# Side-chain replacements in a minibinder against a metal-sulfur cluster assembly factor

The target was a bacterial metal-sulfur cluster assembly factor.

Target sequence: MRMRRDLKNIDDPIIKDILDLLIPIQDPELGLSIVDLGLVYDIRYDLDKKELEIDVTLTTPYCPWGDAMLNQIEEAVKGYKGFQKVSVNVVWDPPYNPMEMAEDYIKEMIGLY

Starting binder sequence: DLERELLELHEARREFLQRSFRELVEIRDFLRRAEARGEEDAEETRRARRELREVKEDFLFNFFESRRRIDEALAELQ

Co-folded model of the target and the binder:
């Protein structure tokens, strides 16, 4: 089982809606959208149990502003589709790689291509 | 102490990367305006292209090097 899913290529309207809700949230060290950076690794949900789980990473471990980012993620999706339990997890595998994971405009801007 | 070192490394990384990214955006916006005016060959435009390349190289180096320093500090914690 992969630890990171290619969420933008999954044809699931709930996943698409959640990604849209997360777009305005910025990585605390780069100040860029966590969605556009590719930092959102997975979205899992259960509509019957009203549970939502989001896996994200950071560009560095022990980021002092990481907890604030996690709170922003939780608040952004709170109440969408009646979800009652929202869990936001920090994950580290696979290691973040902007060459593979970031949107093209970010890669071009920071010199990756 | 180690916790203070980690905080300082993270603060320096954040400050550098955000400042460098703002500079990249400013240079790119200048170059886009120069292209729109047909000024691609002006000396100022050529100088900005060289600057953009240099700032990109510094951004990438520090993006990975600051992460490496943080990883190093954390390994000492373990």
């Amino acid at each position: 089982m992969r630890m990171r899913r290619d969420l933008k290529n999954i044809d699931d309207p709930i996943i698409k809606d959640i990604l849209d809700l997360l777009i305005p949230i910025q990585d605390p060290e780069l100040g860029l959208s966590i969605v556009d950076l590719g930092l959102v690794y997975d979205i899992r949900y259960d509509l019957d149990k009203k549970e939502l789980e989001i896996d994200v990473t950071l560009t560095t471990p022990y980021c002092p502003w990481g907890d604030a980012m996690l709170n922003q993620i939780e608040e952004a999706v709170k109440g969408y589709k009646g979800f009652q339990k929202v869990s936001v997890n920090v994950v580290w595998d696979p290691p973040y790689n902007p060459m593979e994971m970031a949107e093209d405009y970010i890669k071009e801007m920071i010199g990756l291509y | 102490d180690l916790e203070r070192e980690l905080l300082e490394l993270h603060e320096a990384r954040r400050e550098f990367l955000q400042r460098s990214f703002r500079e990249l955006v400013e240079i790119r916006d200048f170059l886009r305006r120069a292209e729109a005016r047909g000024e691609e060959d002006a000396e100022e435009t050529r100088r900005a292209r060289r600057e953009l390349r240099e700032v990109k190289e510094d951004f990438l180096f520090n993006f990975f090097e600051s992460r490496r320093r943080i990883d190093e500090a954390l390994a000492e914690l373990q």

All structures and binding outcomes described here were computed, not measured.

## Trial 1: p.Leu74Val

With p.Leu74Val in its second helix, the binder outperformed the starting design in silico. Leucine had touched target Pro61 and Tyr62, whereas the shorter valine reached only Tyr62, and binder Phe63 lost contact with target Tyr96. These losses did not explain the gain. The variant became the parent, the design on which further replacements were made.

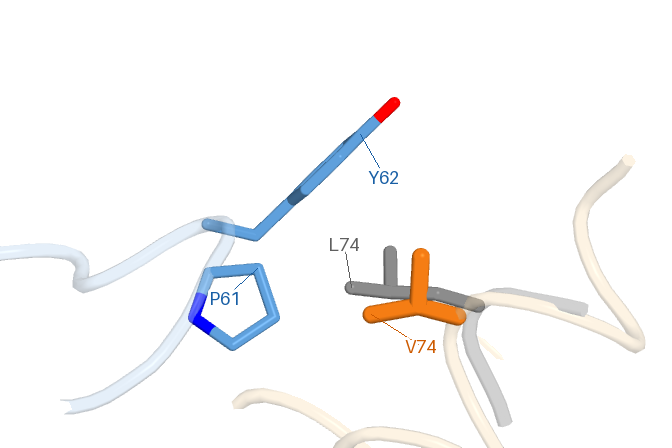
Replacement p.Leu74Val, with the old side chain in gray, the new one in orange, and target Pro61 and Tyr62 in blue. The close-ups each come from a single predicted structure, whose polar contacts are dashed; the description keeps to bonds found in a majority of the models.

## Trial 2: p.Arg67Gly/p.Ile70Pro

The second-helix pair p.Arg67Gly/p.Ile70Pro was expected to give a far weaker binder and was discarded. Arg67 had hydrogen-bonded to the backbone of target Thr59, and both original residues had rested against target Thr60 and Pro61. The variant could not be placed reliably on the target. Flexible glycine and proline, which lacks a backbone amide hydrogen, probably destabilized the helix.

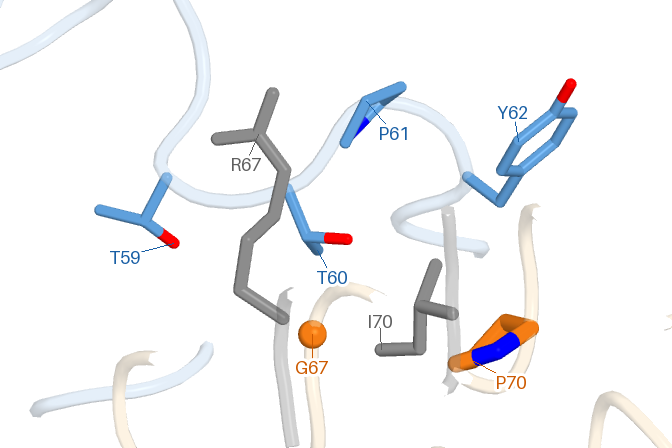
Replacements p.Arg67Gly/p.Ile70Pro beside target Thr59, Thr60, Pro61 and Tyr62.

## Trial 3: p.Leu60His

The replacement p.Leu60His, in the second helix, underperformed in silico, so the parent stood. Leucine had lain across target Ile110, Gly111 and Leu112, but histidine met only Leu112. Nearby binder residues both gained and lost contacts. A polar ring probably suited this nonpolar patch less well than leucine did.

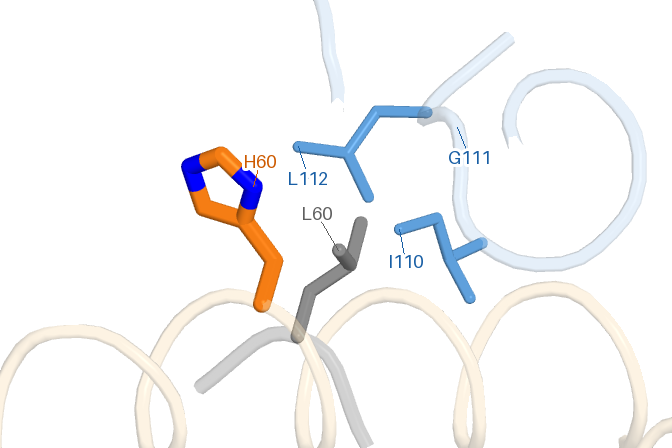
Replacement p.Leu60His with target Ile110, Gly111 and Leu112.

## Trial 4: p.Gln18His/p.Leu60Met

Combining p.Gln18His/p.Leu60Met gave a design that greatly underperformed in silico and was dropped. In the first helix, His18 preserved glutamine's hydrogen bonds to the backbone of target Pro28 and Glu29 but no longer fitted closely against Glu29. Met60 kept target Ile110 and Leu112 while losing Gly111, and binder Arg28 left target Met109. These modest changes did not account for so large a decline.

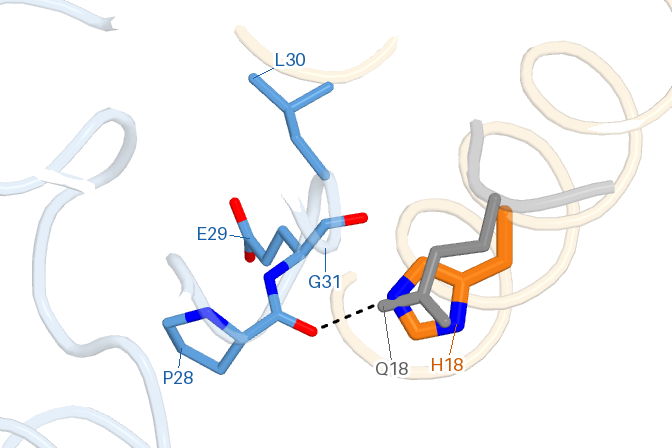
Replacement p.Gln18His with target Pro28, Glu29, Leu30 and Gly31.

## Trial 5: p.Leu24Ile/p.Phe63Gln

The p.Leu24Ile/p.Phe63Gln variant was expected to be a much weaker binder and was not kept. In the second helix, Phe63 had contacted target Leu30, Thr59 and Pro98, whereas glutamine found no lasting partner. In the first, Ile24 only grazed target Met109, against which leucine had rested. Removing a large nonpolar ring was a plausible cause, although neither replacement was tested alone.

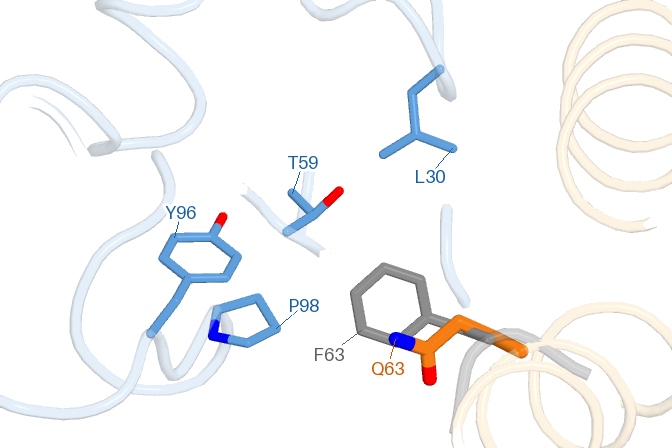
Replacement p.Phe63Gln among target Leu30, Thr59, Tyr96 and Pro98.

## Trial 6: p.His10Leu/p.Phe21Ile

The first-helix pair p.His10Leu/p.Phe21Ile underperformed by a wide margin in silico, leaving the parent unchanged. Leu10 still touched target Pro64 and Trp65 but could not reproduce histidine's hydrogen bond to the Pro61 backbone. Ile21 kept target Leu32 and gained Leu30, while giving up Met109 and Ile110. Binder Leu60 also lost target Ile110 and Gly111, suggesting a looser fit along that stretch.

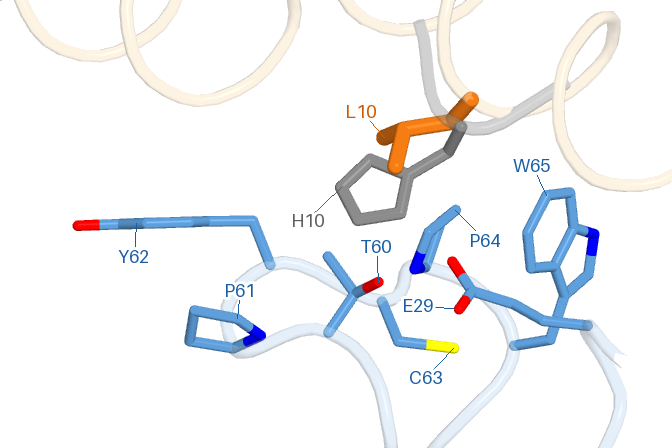
Replacement p.His10Leu with target Glu29 and Thr60 through Trp65.

## Trial 7: p.Phe21Leu/p.Asp71Glu

The design carrying p.Phe21Leu/p.Asp71Glu was expected to be a stronger binder and became the parent. Leu21 exchanged target Ile110 for Leu30 while retaining Leu32 and, unlike isoleucine, Met109. In the second helix, the longer Glu71 settled against target Pro61, which aspartate had scarcely reached. Binder Phe63 regained target Tyr96, and binder Arg67 moved its hydrogen bond from the backbone of target Thr59 to that of Tyr96. Either replacement could have supplied the benefit.

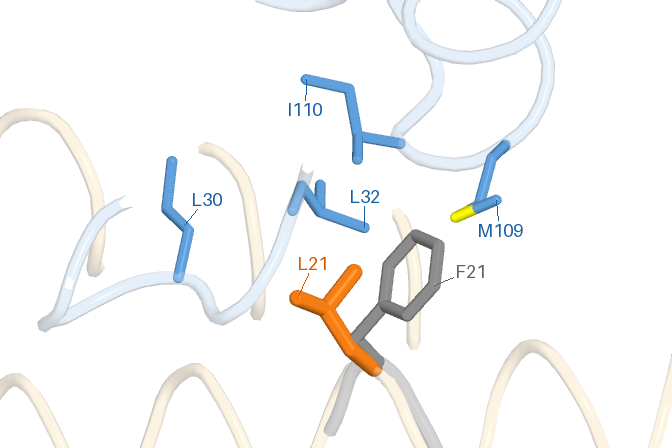
Replacement p.Phe21Leu among target Leu30, Leu32, Met109 and Ile110.

## Trial 8: p.His10Ser

On its own, p.His10Ser performed about as well as the parent in silico and was not adopted. Histidine had hydrogen-bonded to target Glu29 and the backbone of Pro61 and Tyr62. Serine lost these bonds but still touched target Tyr62, Pro64 and Trp65. The bonds apparently brought little net benefit, perhaps because polar groups must shed water to form them.

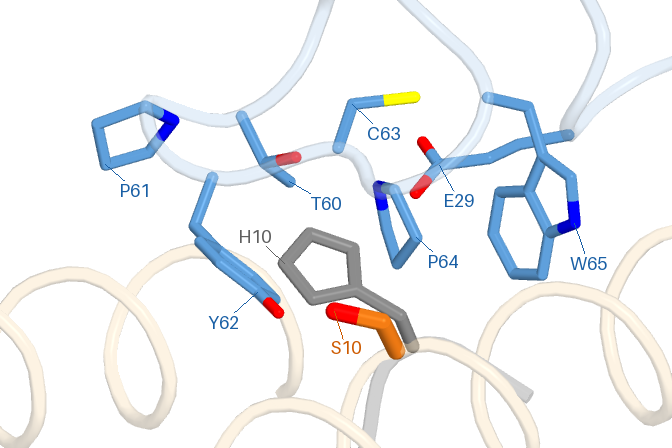
Replacement p.His10Ser with target Glu29 and Thr60 through Trp65.

## Trial 9: p.Phe63Met/p.Val74Glu

With p.Phe63Met/p.Val74Glu, a far weaker binder was expected, and the parent was retained. Met63 made no persistent contact where phenylalanine had bridged target Leu30, Thr59, Tyr96 and Pro98. Glu74 touched only target Tyr62, whereas valine in this parent also reached Pro61. Since both methionine and glutamine lost the contacts at position 63, ring shape may have mattered, though the new charge could also have contributed.

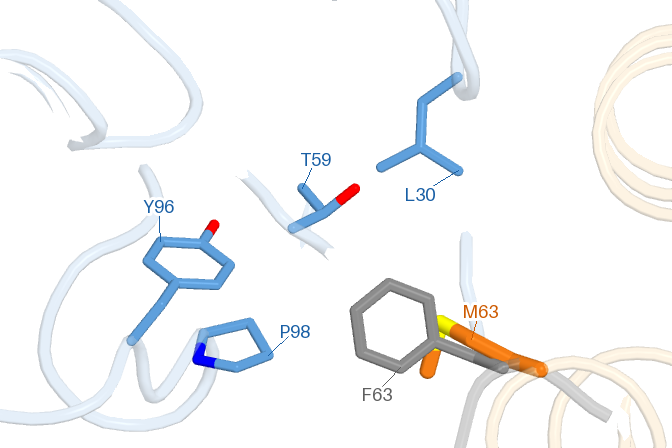
Replacement p.Phe63Met among target Leu30, Thr59, Tyr96 and Pro98.

## Trial 10: p.His10Ser/p.Val74Leu

The pair p.His10Ser/p.Val74Leu roughly matched the parent in silico and did not displace it. Serine again gave up histidine's hydrogen bonds. Leu74 kept target Pro61 but lost Tyr62, which binder Ile70 picked up, possibly in compensation. Valine's earlier advantage over leucine was not evident in this setting.

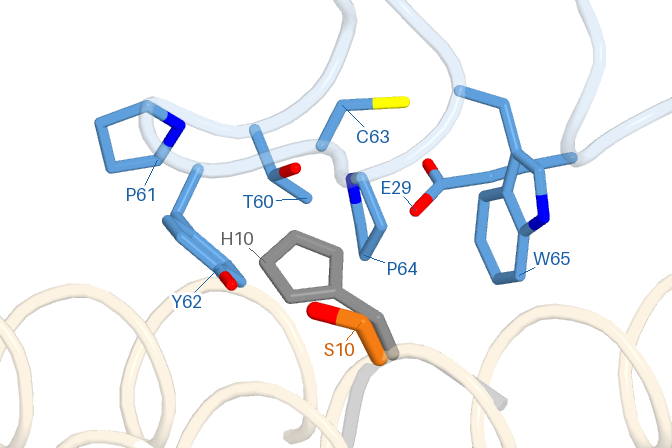
Replacement p.His10Ser beside target Glu29 and Thr60 through Trp65.

## Trial 11: p.Lys56Arg/p.Phe64Tyr

In the second helix, p.Lys56Arg/p.Phe64Tyr outperformed the parent in silico, and both replacements were carried forward. Lysine had hydrogen-bonded to the backbone of target Glu108. Arginine bonded to that of Met109 as well, while staying against Ile110 and Gly111. Tyr64 only brushed target Asn97 and Pro98, where phenylalanine had leaned on Pro98. Arginine's broad guanidinium group can span neighboring carbonyls, a plausible source of the gain, but its effect was not isolated.

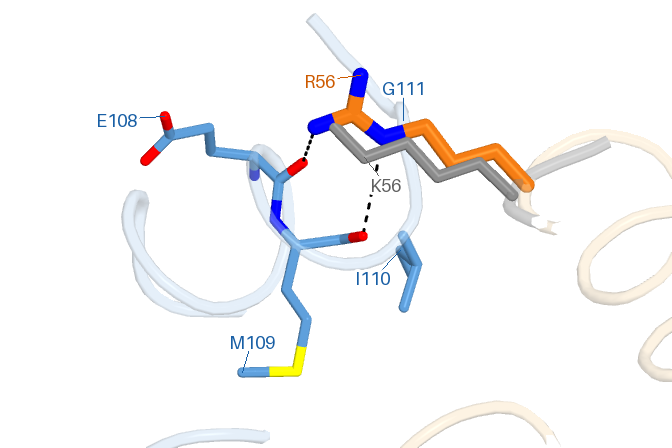
Replacement p.Lys56Arg with target Glu108, Met109, Ile110 and Gly111.

## Trial 12: p.Val74Met/p.Gln78Trp

Near the binder's C terminus, p.Val74Met/p.Gln78Trp was expected to yield a weaker binder and was set aside. Met74 retained target Tyr62 but lost Pro61. The terminal Gln78 had skimmed Tyr62, and tryptophan found no stable contact. The added bulk apparently bought no useful interface.

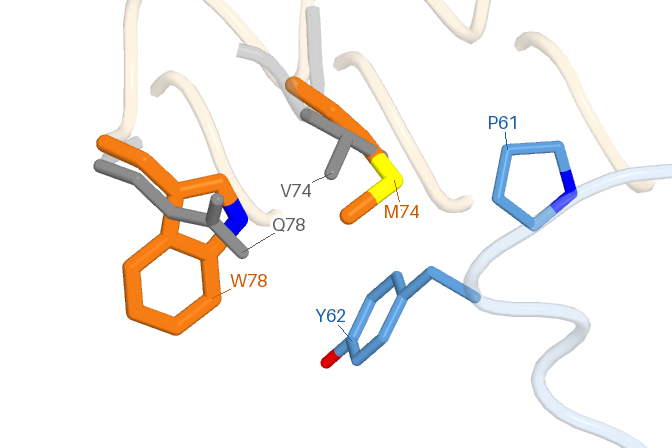
Replacements p.Val74Met/p.Gln78Trp beside target Pro61 and Tyr62.

## Trial 13: p.Leu21Met/p.Arg56Met

The p.Leu21Met/p.Arg56Met design underperformed severely in silico and was discarded. Met56 stayed against target Ile110 and Gly111 but could not donate arginine's hydrogen bonds. Met21 lost target Leu30, and binder Gln18 lost its hold on target Glu29 and Leu30. Losses on both helices may have added up.

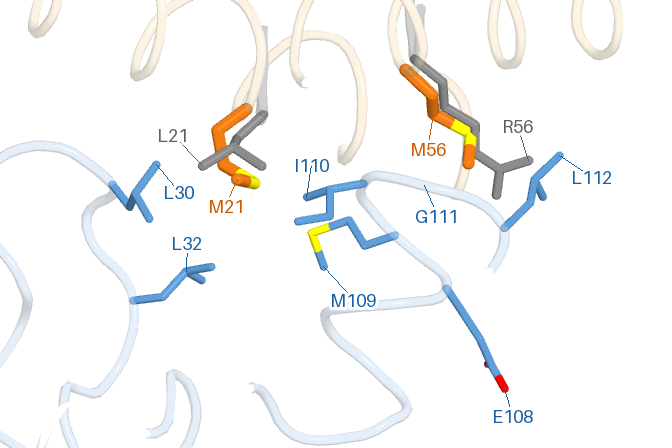
Replacements p.Leu21Met/p.Arg56Met with target Leu30, Leu32 and Glu108 through Leu112.

## Trial 14: p.Arg56Phe/p.Leu60Val

After p.Arg56Phe/p.Leu60Val, the design was expected to be a much weaker binder, so the parent remained. Phe56 touched target Met99, Ile110 and Leu112 but lacked arginine's bonds to the backbone. The shorter Val60 met Met99 instead of Ile110 and Leu112. Binder Leu21, Phe63 and Ile70 also lost contacts, suggesting that the disturbance spread across the interface.

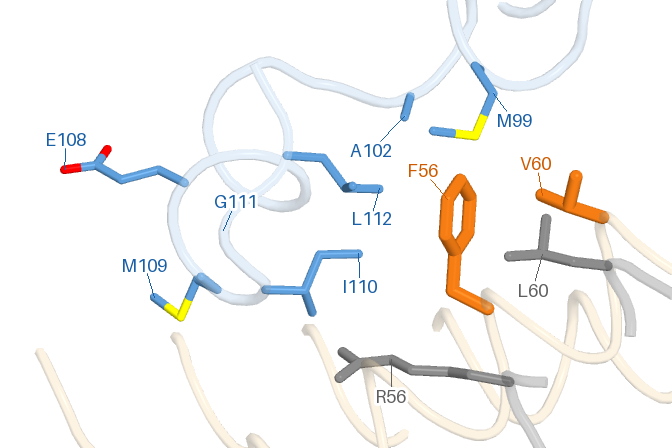
Replacements p.Arg56Phe/p.Leu60Val with target Met99, Ala102 and Glu108 through Leu112.

## Trial 15: p.Gln18Glu/p.Arg28Asn

The first-helix replacements p.Gln18Glu/p.Arg28Asn underperformed in silico and were not retained. Gln18 had hydrogen-bonded to the backbone of target Pro28 and Glu29, which glutamate hardly reached. Binder position 28 had only marginal contact with target Met109 before and after. Glutamate seemed the likelier cause, since it lacked glutamine's donor group and brought negative charge near target Glu29.

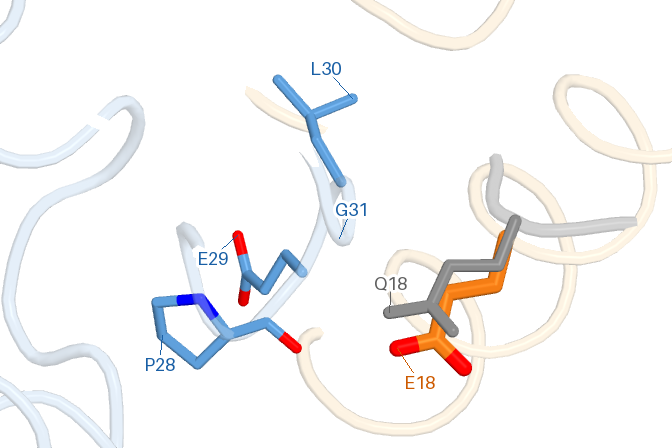
Replacement p.Gln18Glu with target Pro28, Glu29, Leu30 and Gly31.

## Trial 16: p.Arg56Val

The single replacement p.Arg56Val was expected to make a weaker binder, and arginine stayed. Valine touched target Ile110, Gly111 and Leu112 but lost the bonds to the Glu108 and Met109 backbone, while binder Leu60 separated from Ile110 and Leu112. Binder Arg28 formed new bonds to that backbone stretch without making up the difference. Nonpolar contact alone therefore seemed insufficient at position 56.

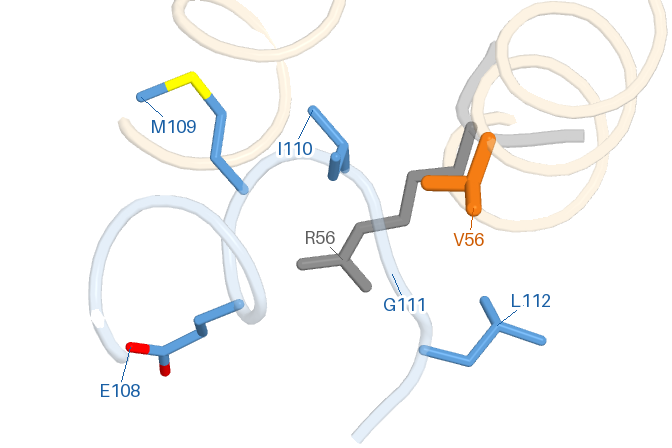
Replacement p.Arg56Val beside target Glu108 through Leu112.

## Trial 17: p.Phe59Leu/p.Leu60Glu

The adjacent second-helix replacements p.Phe59Leu/p.Leu60Glu greatly underperformed in silico and were dropped. Leu59 kept target Ile110 but lost Leu30, while Glu60 kept target Leu112 but lost Ile110. Binder Arg56 also lost Ile110 and its bond to the target's Met109 backbone. The smaller side chain at 59 and the charge beside a nonpolar patch could each have been costly.

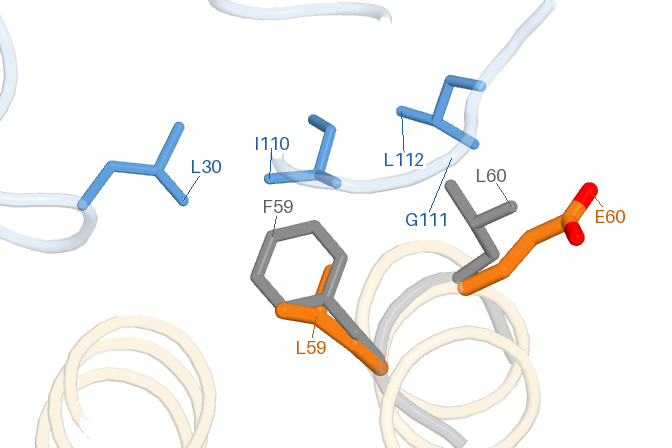
Replacements p.Phe59Leu/p.Leu60Glu with target Leu30, Ile110, Gly111 and Leu112.

## The resulting design: p.Phe21Leu/p.Lys56Arg/p.Phe64Tyr/p.Asp71Glu/p.Leu74Val

The best design overall arose in trial 11. It was expected to be a far stronger binder than the starting design, and its interface was predicted with confidence.

Final binder sequence: DLERELLELHEARREFLQRSLRELVEIRDFLRRAEARGEEDAEETRRARRELREVREDFLFNFYESRRRIEEAVAELQ

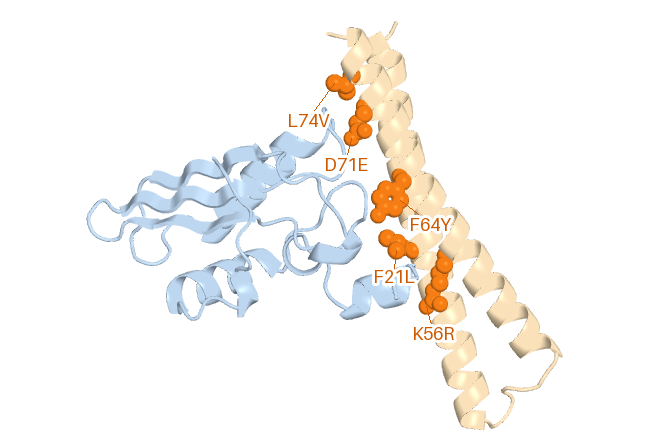
The final complex, with the target in pale blue, the binder in pale orange and the side chains that differ from the start as orange spheres.

## What the predictions favored

The predictions favored a nonpolar center on the binder. Leu21 lay against target Leu30, Leu32 and Met109, and Leu60 against target Ile110 and Leu112. The best design also kept the aromatic rings of Phe59, spanning target Leu30 and Ile110, and Phe63, spanning target Leu30, Thr59, Tyr96 and Pro98.

Around this center, they favored hydrogen-bond donors facing the target's backbone: binder Gln18 for Pro28 and Glu29, and binder Arg56 for Glu108 and Met109. Near target Pro61 and Tyr62, binder Glu71 and a compact Val74 fitted well, while position 10 accepted histidine or serine. Binder Arg13 formed a salt bridge with target Glu29 but was never varied.

The predictions disfavored designs with polar residues at binder position 60, nonpolar residues at 56, an acid at 18, no ring at 59 or 63, helix breakers at 67 and 70, or extra bulk at the C terminus. Single replacements supported this advice at positions 56 and 60, whereas the rest came from paired replacements and was less certain.